# Side-chain changes at a nanobody–toxin interface

The starting design was a 121-residue nanobody (VHH), modelled against a mostly helical face of a toxin. The target sequence may represent just one domain of that toxin.

Target sequence: MKRTIQVMQEADADLKSIWFYGYWNFGINKAEDYARKLYQRFYHLEENELGRKRVDLGNAIFSMPHREHVIYYLVESENVFIMRVLHHSQDALSQISIPIWF

Starting nanobody: QVQLQESGGGLVQAGGSLRLSCAASRSISDDSRLNWYRQPPGMQRELVATIFKDGFPVYADSVKGRFTISRDRARNTVYLQMNSLKPEDTGVYYCNAWDNRSNKRISNWYWGQGTQVTVSS

The predicted pose of the binder on its target:
């Protein structure tokens, strides 16, 4: 049985920010291509592809690198929750465990 | 399954205007990003305009200031208003919905069948 991919609101905001960064720096086509490949990576998590276990962030939390970013997700029996998509230079503990100031 | 149908294409002289419509067979998710692509003769399909779920539009540089994307949620329709048309705008125009629903598999975008736009000199 495949797990359902759930993109959390914070991850959706991360994806929009990644898209705009790509758009401003590399153009609309590069931004769209990067976004499409990120979603393809999410769908690989439907079955059995698990990244690095991140007990420091919480039980059942995993990370998986994708080019310049790291995907952080929570795995349950029927669902995978995409929590955040952060640039590899960002501190995951501060971004996931503490509210982000704007 | 959502079906998309484009309309409003045709032959127009340079400097003219067209309004493309894309009707959906059923309501598209509020979380969906909606897009217009075009395929110029002999070239690859390229993104022309997109509208995010919050209503914020983004345009390719080649059409910025001339084209406007919009949507009407009540009619399940997305529009592309094309002004000051140039011969370079010639191509088949496709609408596309990026459905972010959790049960979608591997880059399952909904595509229309396309409408031809021809801009004469």

All structures and binding outcomes here are predictions, and none was checked by experiment. Numbering runs sequentially along each chain and follows no antibody scheme.

In the nanobody's CDR2, T50, F52, F56 and V58 covered an aromatic patch formed by target W19, F20 and Y23. Beside them, binder K53 and D54 made salt bridges with target D12 and K16, while binder K64 and the Y59 backbone hydrogen-bonded to target Y23. Target E32 met binder R33 and Y37, and binder L47 rested against target I28 and E32. In CDR3, W98 lay on target A35, R36 and Y39, and binder R105 paired with target E46.

Each trial was built on and compared with the best design so far, called the template.

## Trial 1: F52M+F56L

F52M+F56L gave a large predicted loss. In the template, binder F52 lay against target K16, W19 and F20, with binder F56 also touching F20. The variant could not be placed reliably, so there were no new contacts to inspect. Methionine and leucine are hydrophobic but lack flat rings, which suggests that this patch needs a particular shape as well as a nonpolar partner.

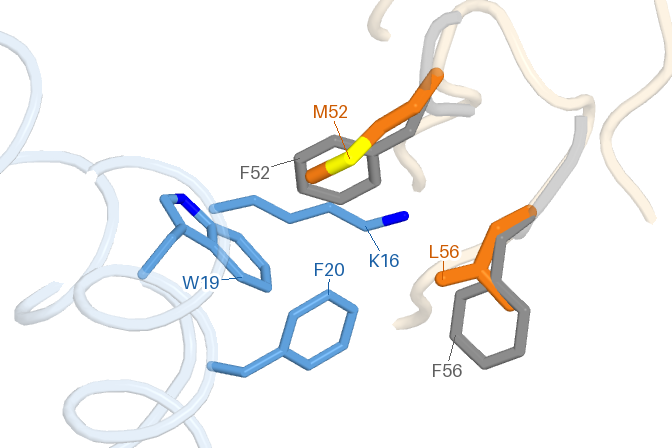
F52M+F56L laid onto the earlier pose, with old side chains in gray, new ones in orange and target K16, W19 and F20 in blue. Each close-up shows one of several predicted models, with close polar atoms joined by dashes; the description keeps to bonds found in a majority of the models.

## Trial 2: F52M+W98N

Computed binding went down sharply with F52M+W98N, and no dependable pose emerged. The pair removed rings from separate parts of the interface: binder F52 at the aromatic patch and binder W98 over target A35, R36 and Y39. F52M had now appeared in both losses, making it a suspect, although it was never tested alone.

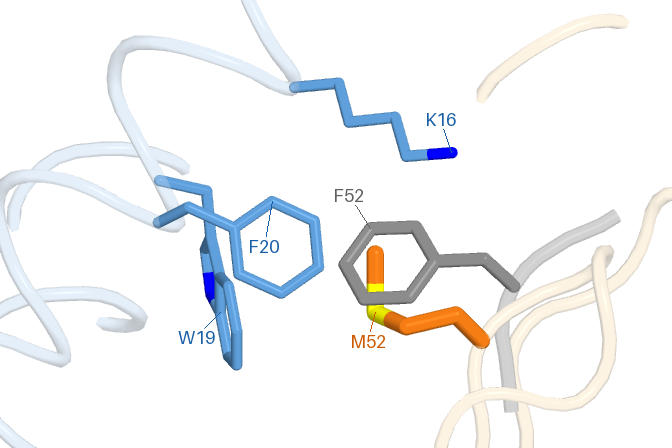
F52M with target K16, W19 and F20.

## Trial 3: R33K+K104G

R33K+K104G produced a predicted gain and became the template. Lysine at CDR1 position 33 kept the salt bridge to target E32. In CDR3, K104 had only grazed target Y43 and E46, and the glycine lightly touched target I5 instead. Lysine may have fitted better beside E32, or glycine may have let the loop settle more comfortably, but the contacts did not distinguish these explanations.

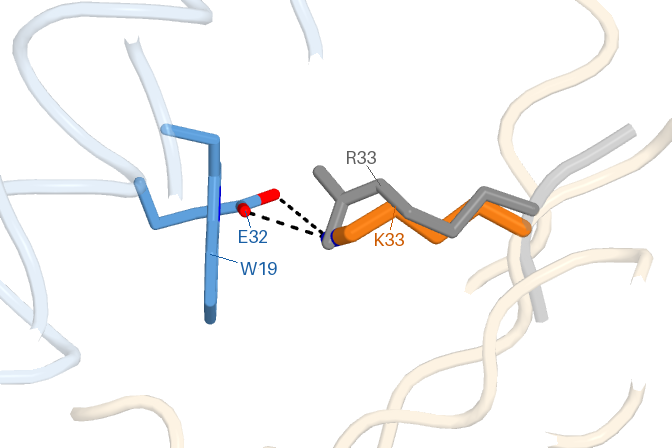
R33K with target W19 and E32.

## Trial 4: N35R+F52G

N35R+F52G was predicted to be severely damaging. Binder N35, in CDR1, had just brushed target E32. An arginine there could in principle pair with that acid, but the model found no convincing placement for the variant. Glycine removed the whole side chain that binder F52 had set against target K16, W19 and F20. The resulting gap, crowding by the arginine, or both could account for the loss.

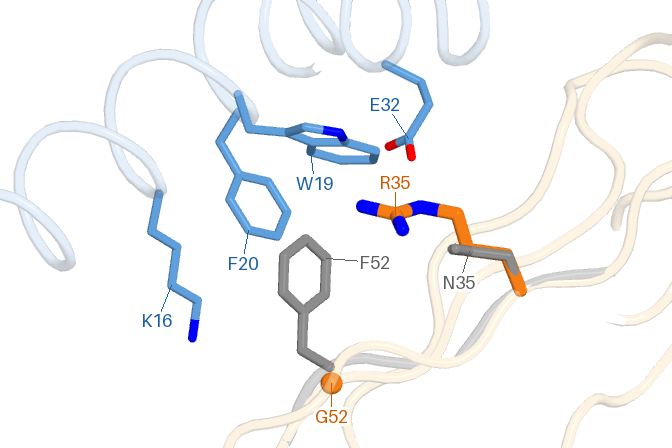
N35R+F52G laid onto the earlier pose, with target K16, W19, F20 and E32.

## Trial 5: T50L+V58L

T50L+V58L was expected to reduce affinity greatly. Binder T50 had sat against target W19, and binder V58 against target W19, F20 and Y23. With leucines in their place, the binding mode became uncertain. Threonine and valine are compact and branch close to the backbone, whereas leucine reaches farther, so the likely problem was a lack of room against the target's rings.

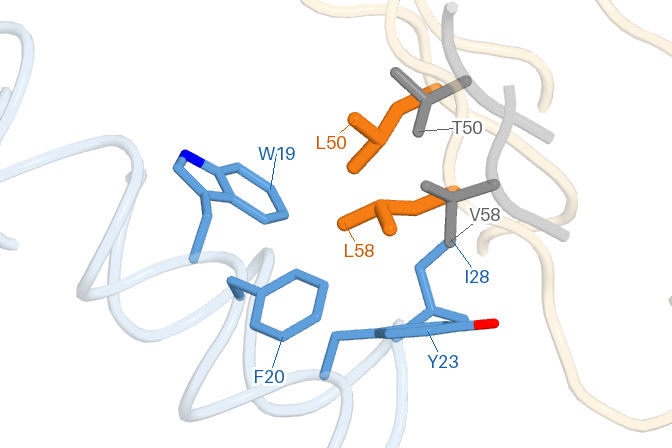
T50L+V58L with target W19, F20, Y23 and I28.

## Trial 6: G104E+R105D

G104E+R105D left computed binding about level, and the template was kept. Binder R105 had formed a salt bridge with target E46 while lying near the positively charged target K2. Neither new acid made a lasting target contact, and a hydrogen bond from binder Y37 to target R36 disappeared. Removing an attraction and a repulsion together may have roughly balanced out.

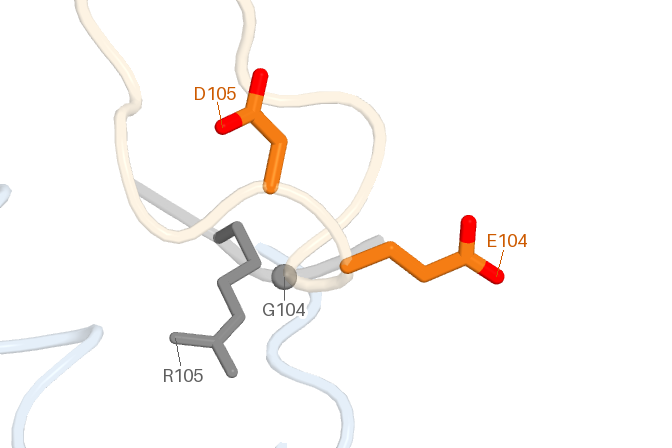
G104E+R105D with the old binder laid onto the new pose and no target residue near enough to draw.

## Trial 7: W98Q+I106F

W98Q+I106F was predicted to be tolerated, with no gain to carry forward. Binder position 98 exchanged its packing against target A35, R36 and Y39 for a hydrogen bond to target E32. Binder I106 had rested on target V7 and Y39, whereas phenylalanine found no consistent partner. The new polar bond may have compensated, or the original packing may have contributed less than its extent suggested.

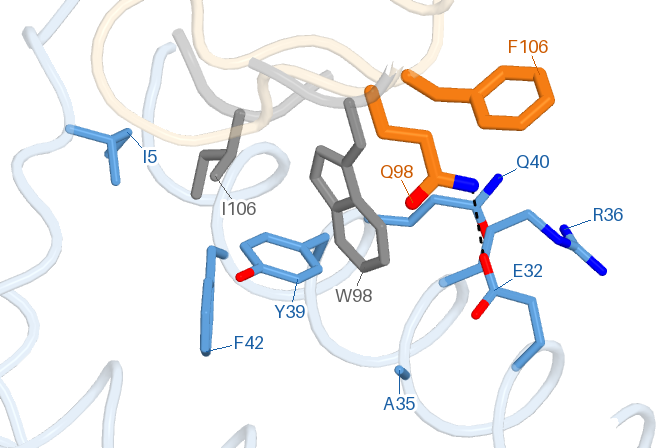
W98Q+I106F with target I5, E32, A35, R36, Y39, Q40 and F42.

## Trial 8: V58N+I106F

A large predicted loss followed V58N+I106F, leaving no trustworthy pose. Since I106F had been tolerated alongside W98Q, V58N was the likelier cause. Binder V58 had nestled among target W19, F20 and Y23. Asparagine is similar in size, but burying its amide there would probably cost hydrogen bonds to water without replacing them.

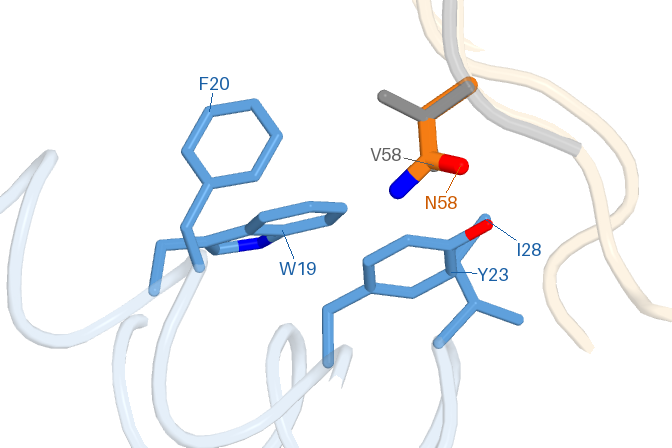
V58N laid onto the earlier pose, with target W19, F20, Y23 and I28.

## Trial 9: F52L+Y59V

With F52L+Y59V, computed binding fell steeply, and the complex could not be modelled with confidence. Binder Y59 had only skimmed target Y23 and I28 in the template, while binder F52 was seated against target K16, W19 and F20. That contrast pointed toward the missing phenylalanine again, although an effect of valine on the shape of CDR2 could not be excluded.

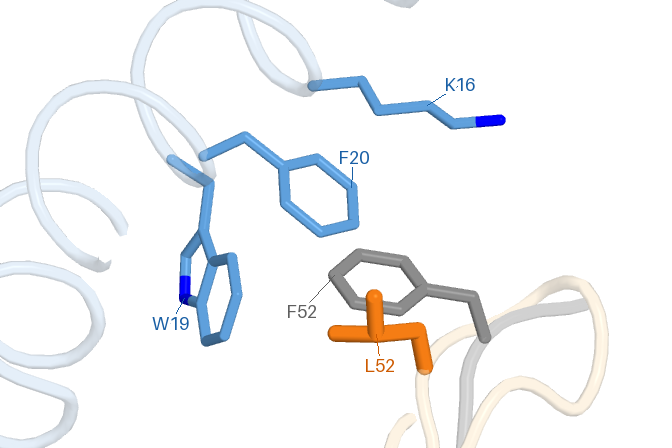
F52L with target K16, W19 and F20.

## Trial 10: Y59S+R105K

Y59S+R105K was predicted to be neutral and was not adopted. Binder S59 hydrogen-bonded to target Y23 through its backbone, an interaction that needs no aromatic side chain. Nearby, binder A60 gained packing against target I28, and binder D61 a hydrogen bond to target Y23. However, binder K105 lacked the bridge to target E46 while staying near target K2, and binder Y37 lost its bond to target R36. These shifts plausibly cancelled.

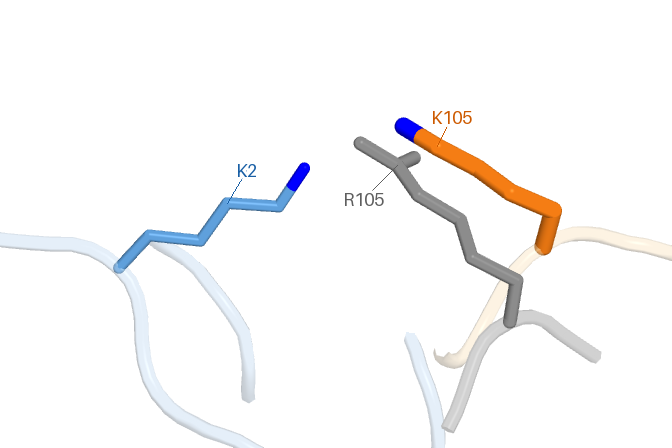
R105K with target K2, the old binder laid onto the new pose.

## Trial 11: V58I+S107K

V58I+S107K was expected to reduce affinity, so the template stayed. Binder I58 retained the contacts with target W19, F20 and Y23 and also reached target I28. Binder K107 leaned on target Y43, where serine had made no stable contact. The bond from binder Y37 to target R36 was lost, but that had also happened in neutral trials. The contacts did not explain the loss well, though the larger isoleucine may have strained a close fit.

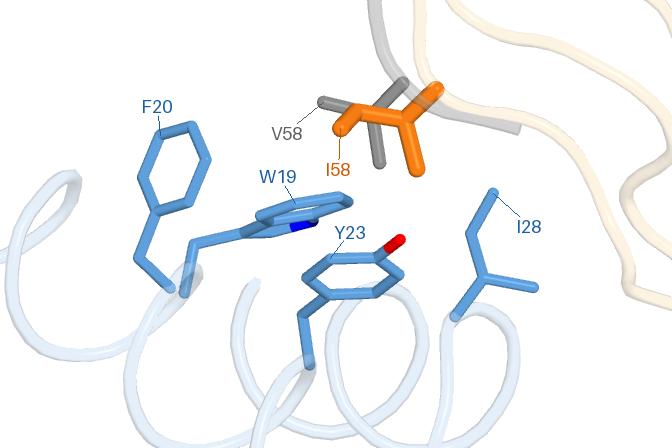
V58I with target W19, F20, Y23 and I28.

## Trial 12: F52Y+V58N

F52Y+V58N brought a large predicted loss and no reliable binding mode. Both changes put polar groups on binder side chains that had packed against target W19 and F20. Tyrosine preserved the ring at position 52, but V58N had already featured in a severe loss, so this trial could not show whether tyrosine alone would be acceptable.

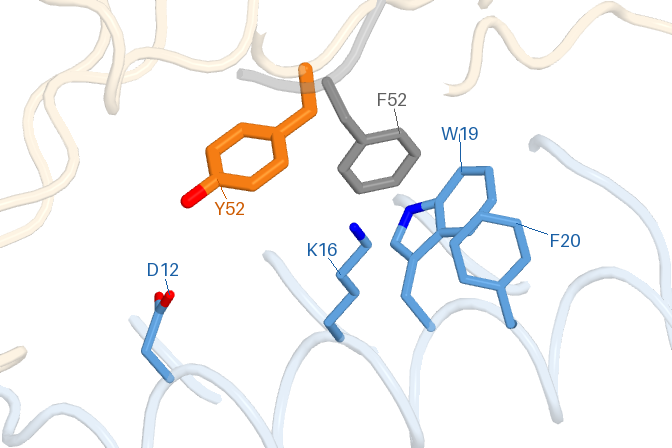
F52Y laid onto the earlier pose, with target D12, K16, W19 and F20.

## Trial 13: W98Q+G104Q

Computed binding hardly moved with W98Q+G104Q, and the template was retained. Binder Q98 again replaced the tryptophan's packing with a hydrogen bond to target E32. Binder position 104 went from a glancing contact with target I5 to a backbone hydrogen bond with target Y43. Both positions appeared to accommodate quite different side chains.

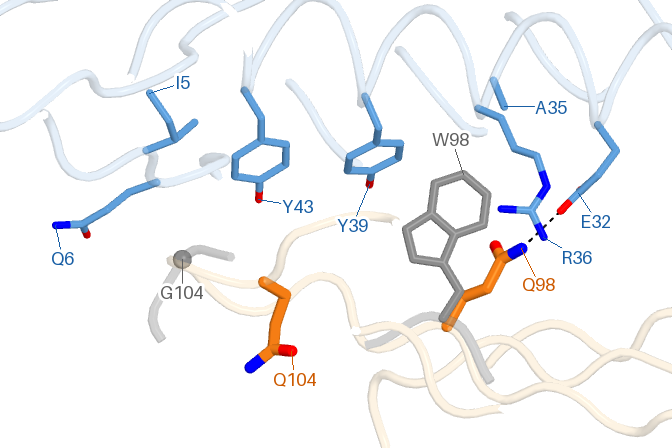
W98Q+G104Q with target I5, Q6, E32, A35, R36, Y39 and Y43.

## Trial 14: S107P+W109E

S107P+W109E was expected to enhance affinity and became the new template. Binder W109 had lain against target R36, and glutamate turned that contact into a salt bridge. Unlike the serine before it, binder P107 engaged the target, packing against Y39 and making a backbone hydrogen bond to Y43.

Other parts of CDR3 adjusted too. Binder W98 gained a hydrogen bond to target E32, and binder G104 bonded backbone to backbone with target V7. Binder R105 was no longer close to target K2, while binder N100 lost a hydrogen bond to target Y39. Proline may have steadied the loop while glutamate supplied a complementary charge, but their contributions were not separated.

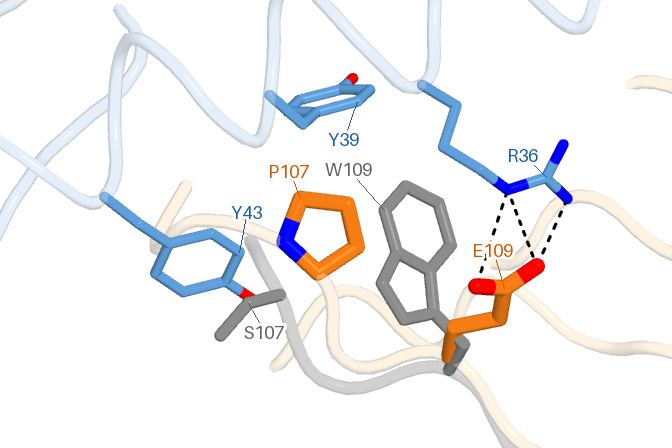
S107P+W109E with target R36, Y39 and Y43.

## Trial 15: R101I+S102N

R101I+S102N made no appreciable difference to predicted binding and was not carried forward. Neither CDR3 position held a persistent target contact before or after the change, which probably explains why even replacing a charge with a hydrophobic group mattered so little.

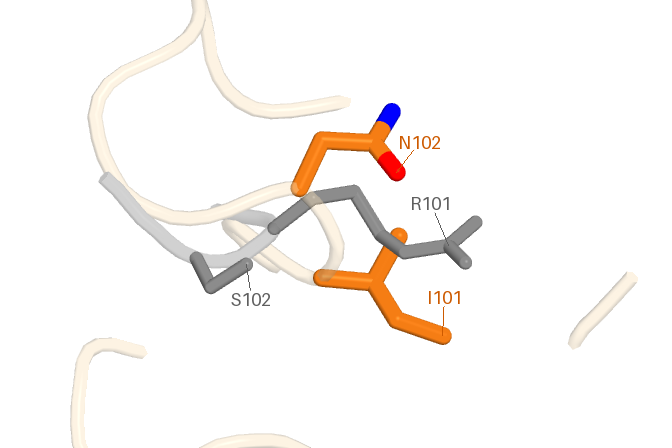
R101I+S102N, with no target residue close enough to show.

## Trial 16: D99E+S102N

D99E+S102N was predicted to be advantageous, and both changes were kept. Neither the old nor the new binder residues touched the target consistently, so direct contacts did not explain the gain. S102N had been part of the preceding neutral pair, which hinted at D99E or the combination, perhaps acting through loop shape.

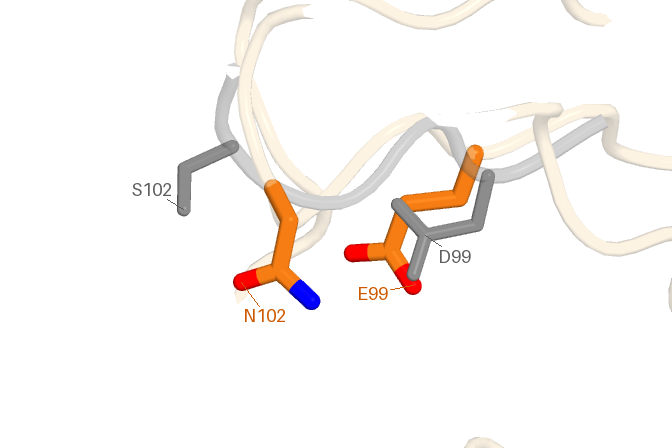
D99E+S102N, with no target residue within drawing range.

## The resulting design

The best design came from trial 16 and carried R33K+D99E+S102N+K104G+S107P+W109E. It showed a large predicted gain over the start, although confidence in its modelled interface was only moderate.

Final nanobody: QVQLQESGGGLVQAGGSLRLSCAASRSISDDSKLNWYRQPPGMQRELVATIFKDGFPVYADSVKGRFTISRDRARNTVYLQMNSLKPEDTGVYYCNAWENRNNGRIPNEYWGQGTQVTVSS

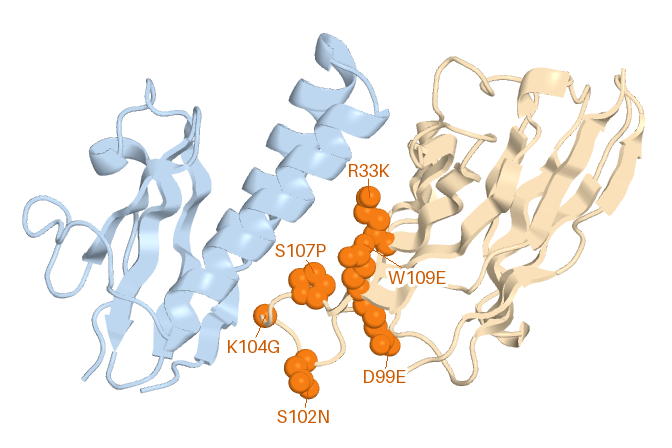
The whole final complex, with the target in pale blue, the binder in pale orange and side chains that differ from the start as orange spheres.

## What this target wants from a binder

The predictions favor preserving the CDR2 surface over target W19, F20 and Y23: phenylalanine at binder 52 and 56, compact threonine at 50 and valine at 58. Every variant that altered 52 or 58 lost computed binding, although all changes came in pairs, and 50 and 56 were each changed only once.

Around that patch, the models favor complementary charges, with binder K33 facing target E32 and binder E109 facing target R36. Binder K53 and D54 also paired with target D12 and K16, but were never varied.

In CDR3, the favored arrangement has G104 bonding to the backbone of target V7, with nonpolar binder I106 and P107 against target Y39 and Y43. Binder positions 98, 101, 102, 104 and 105 appeared more forgiving in the templates where they were tested. The predictions argue mainly against removing the CDR2 rings at 52 and 56, enlarging the side chains at 50 and 58, or placing a polar group at 58.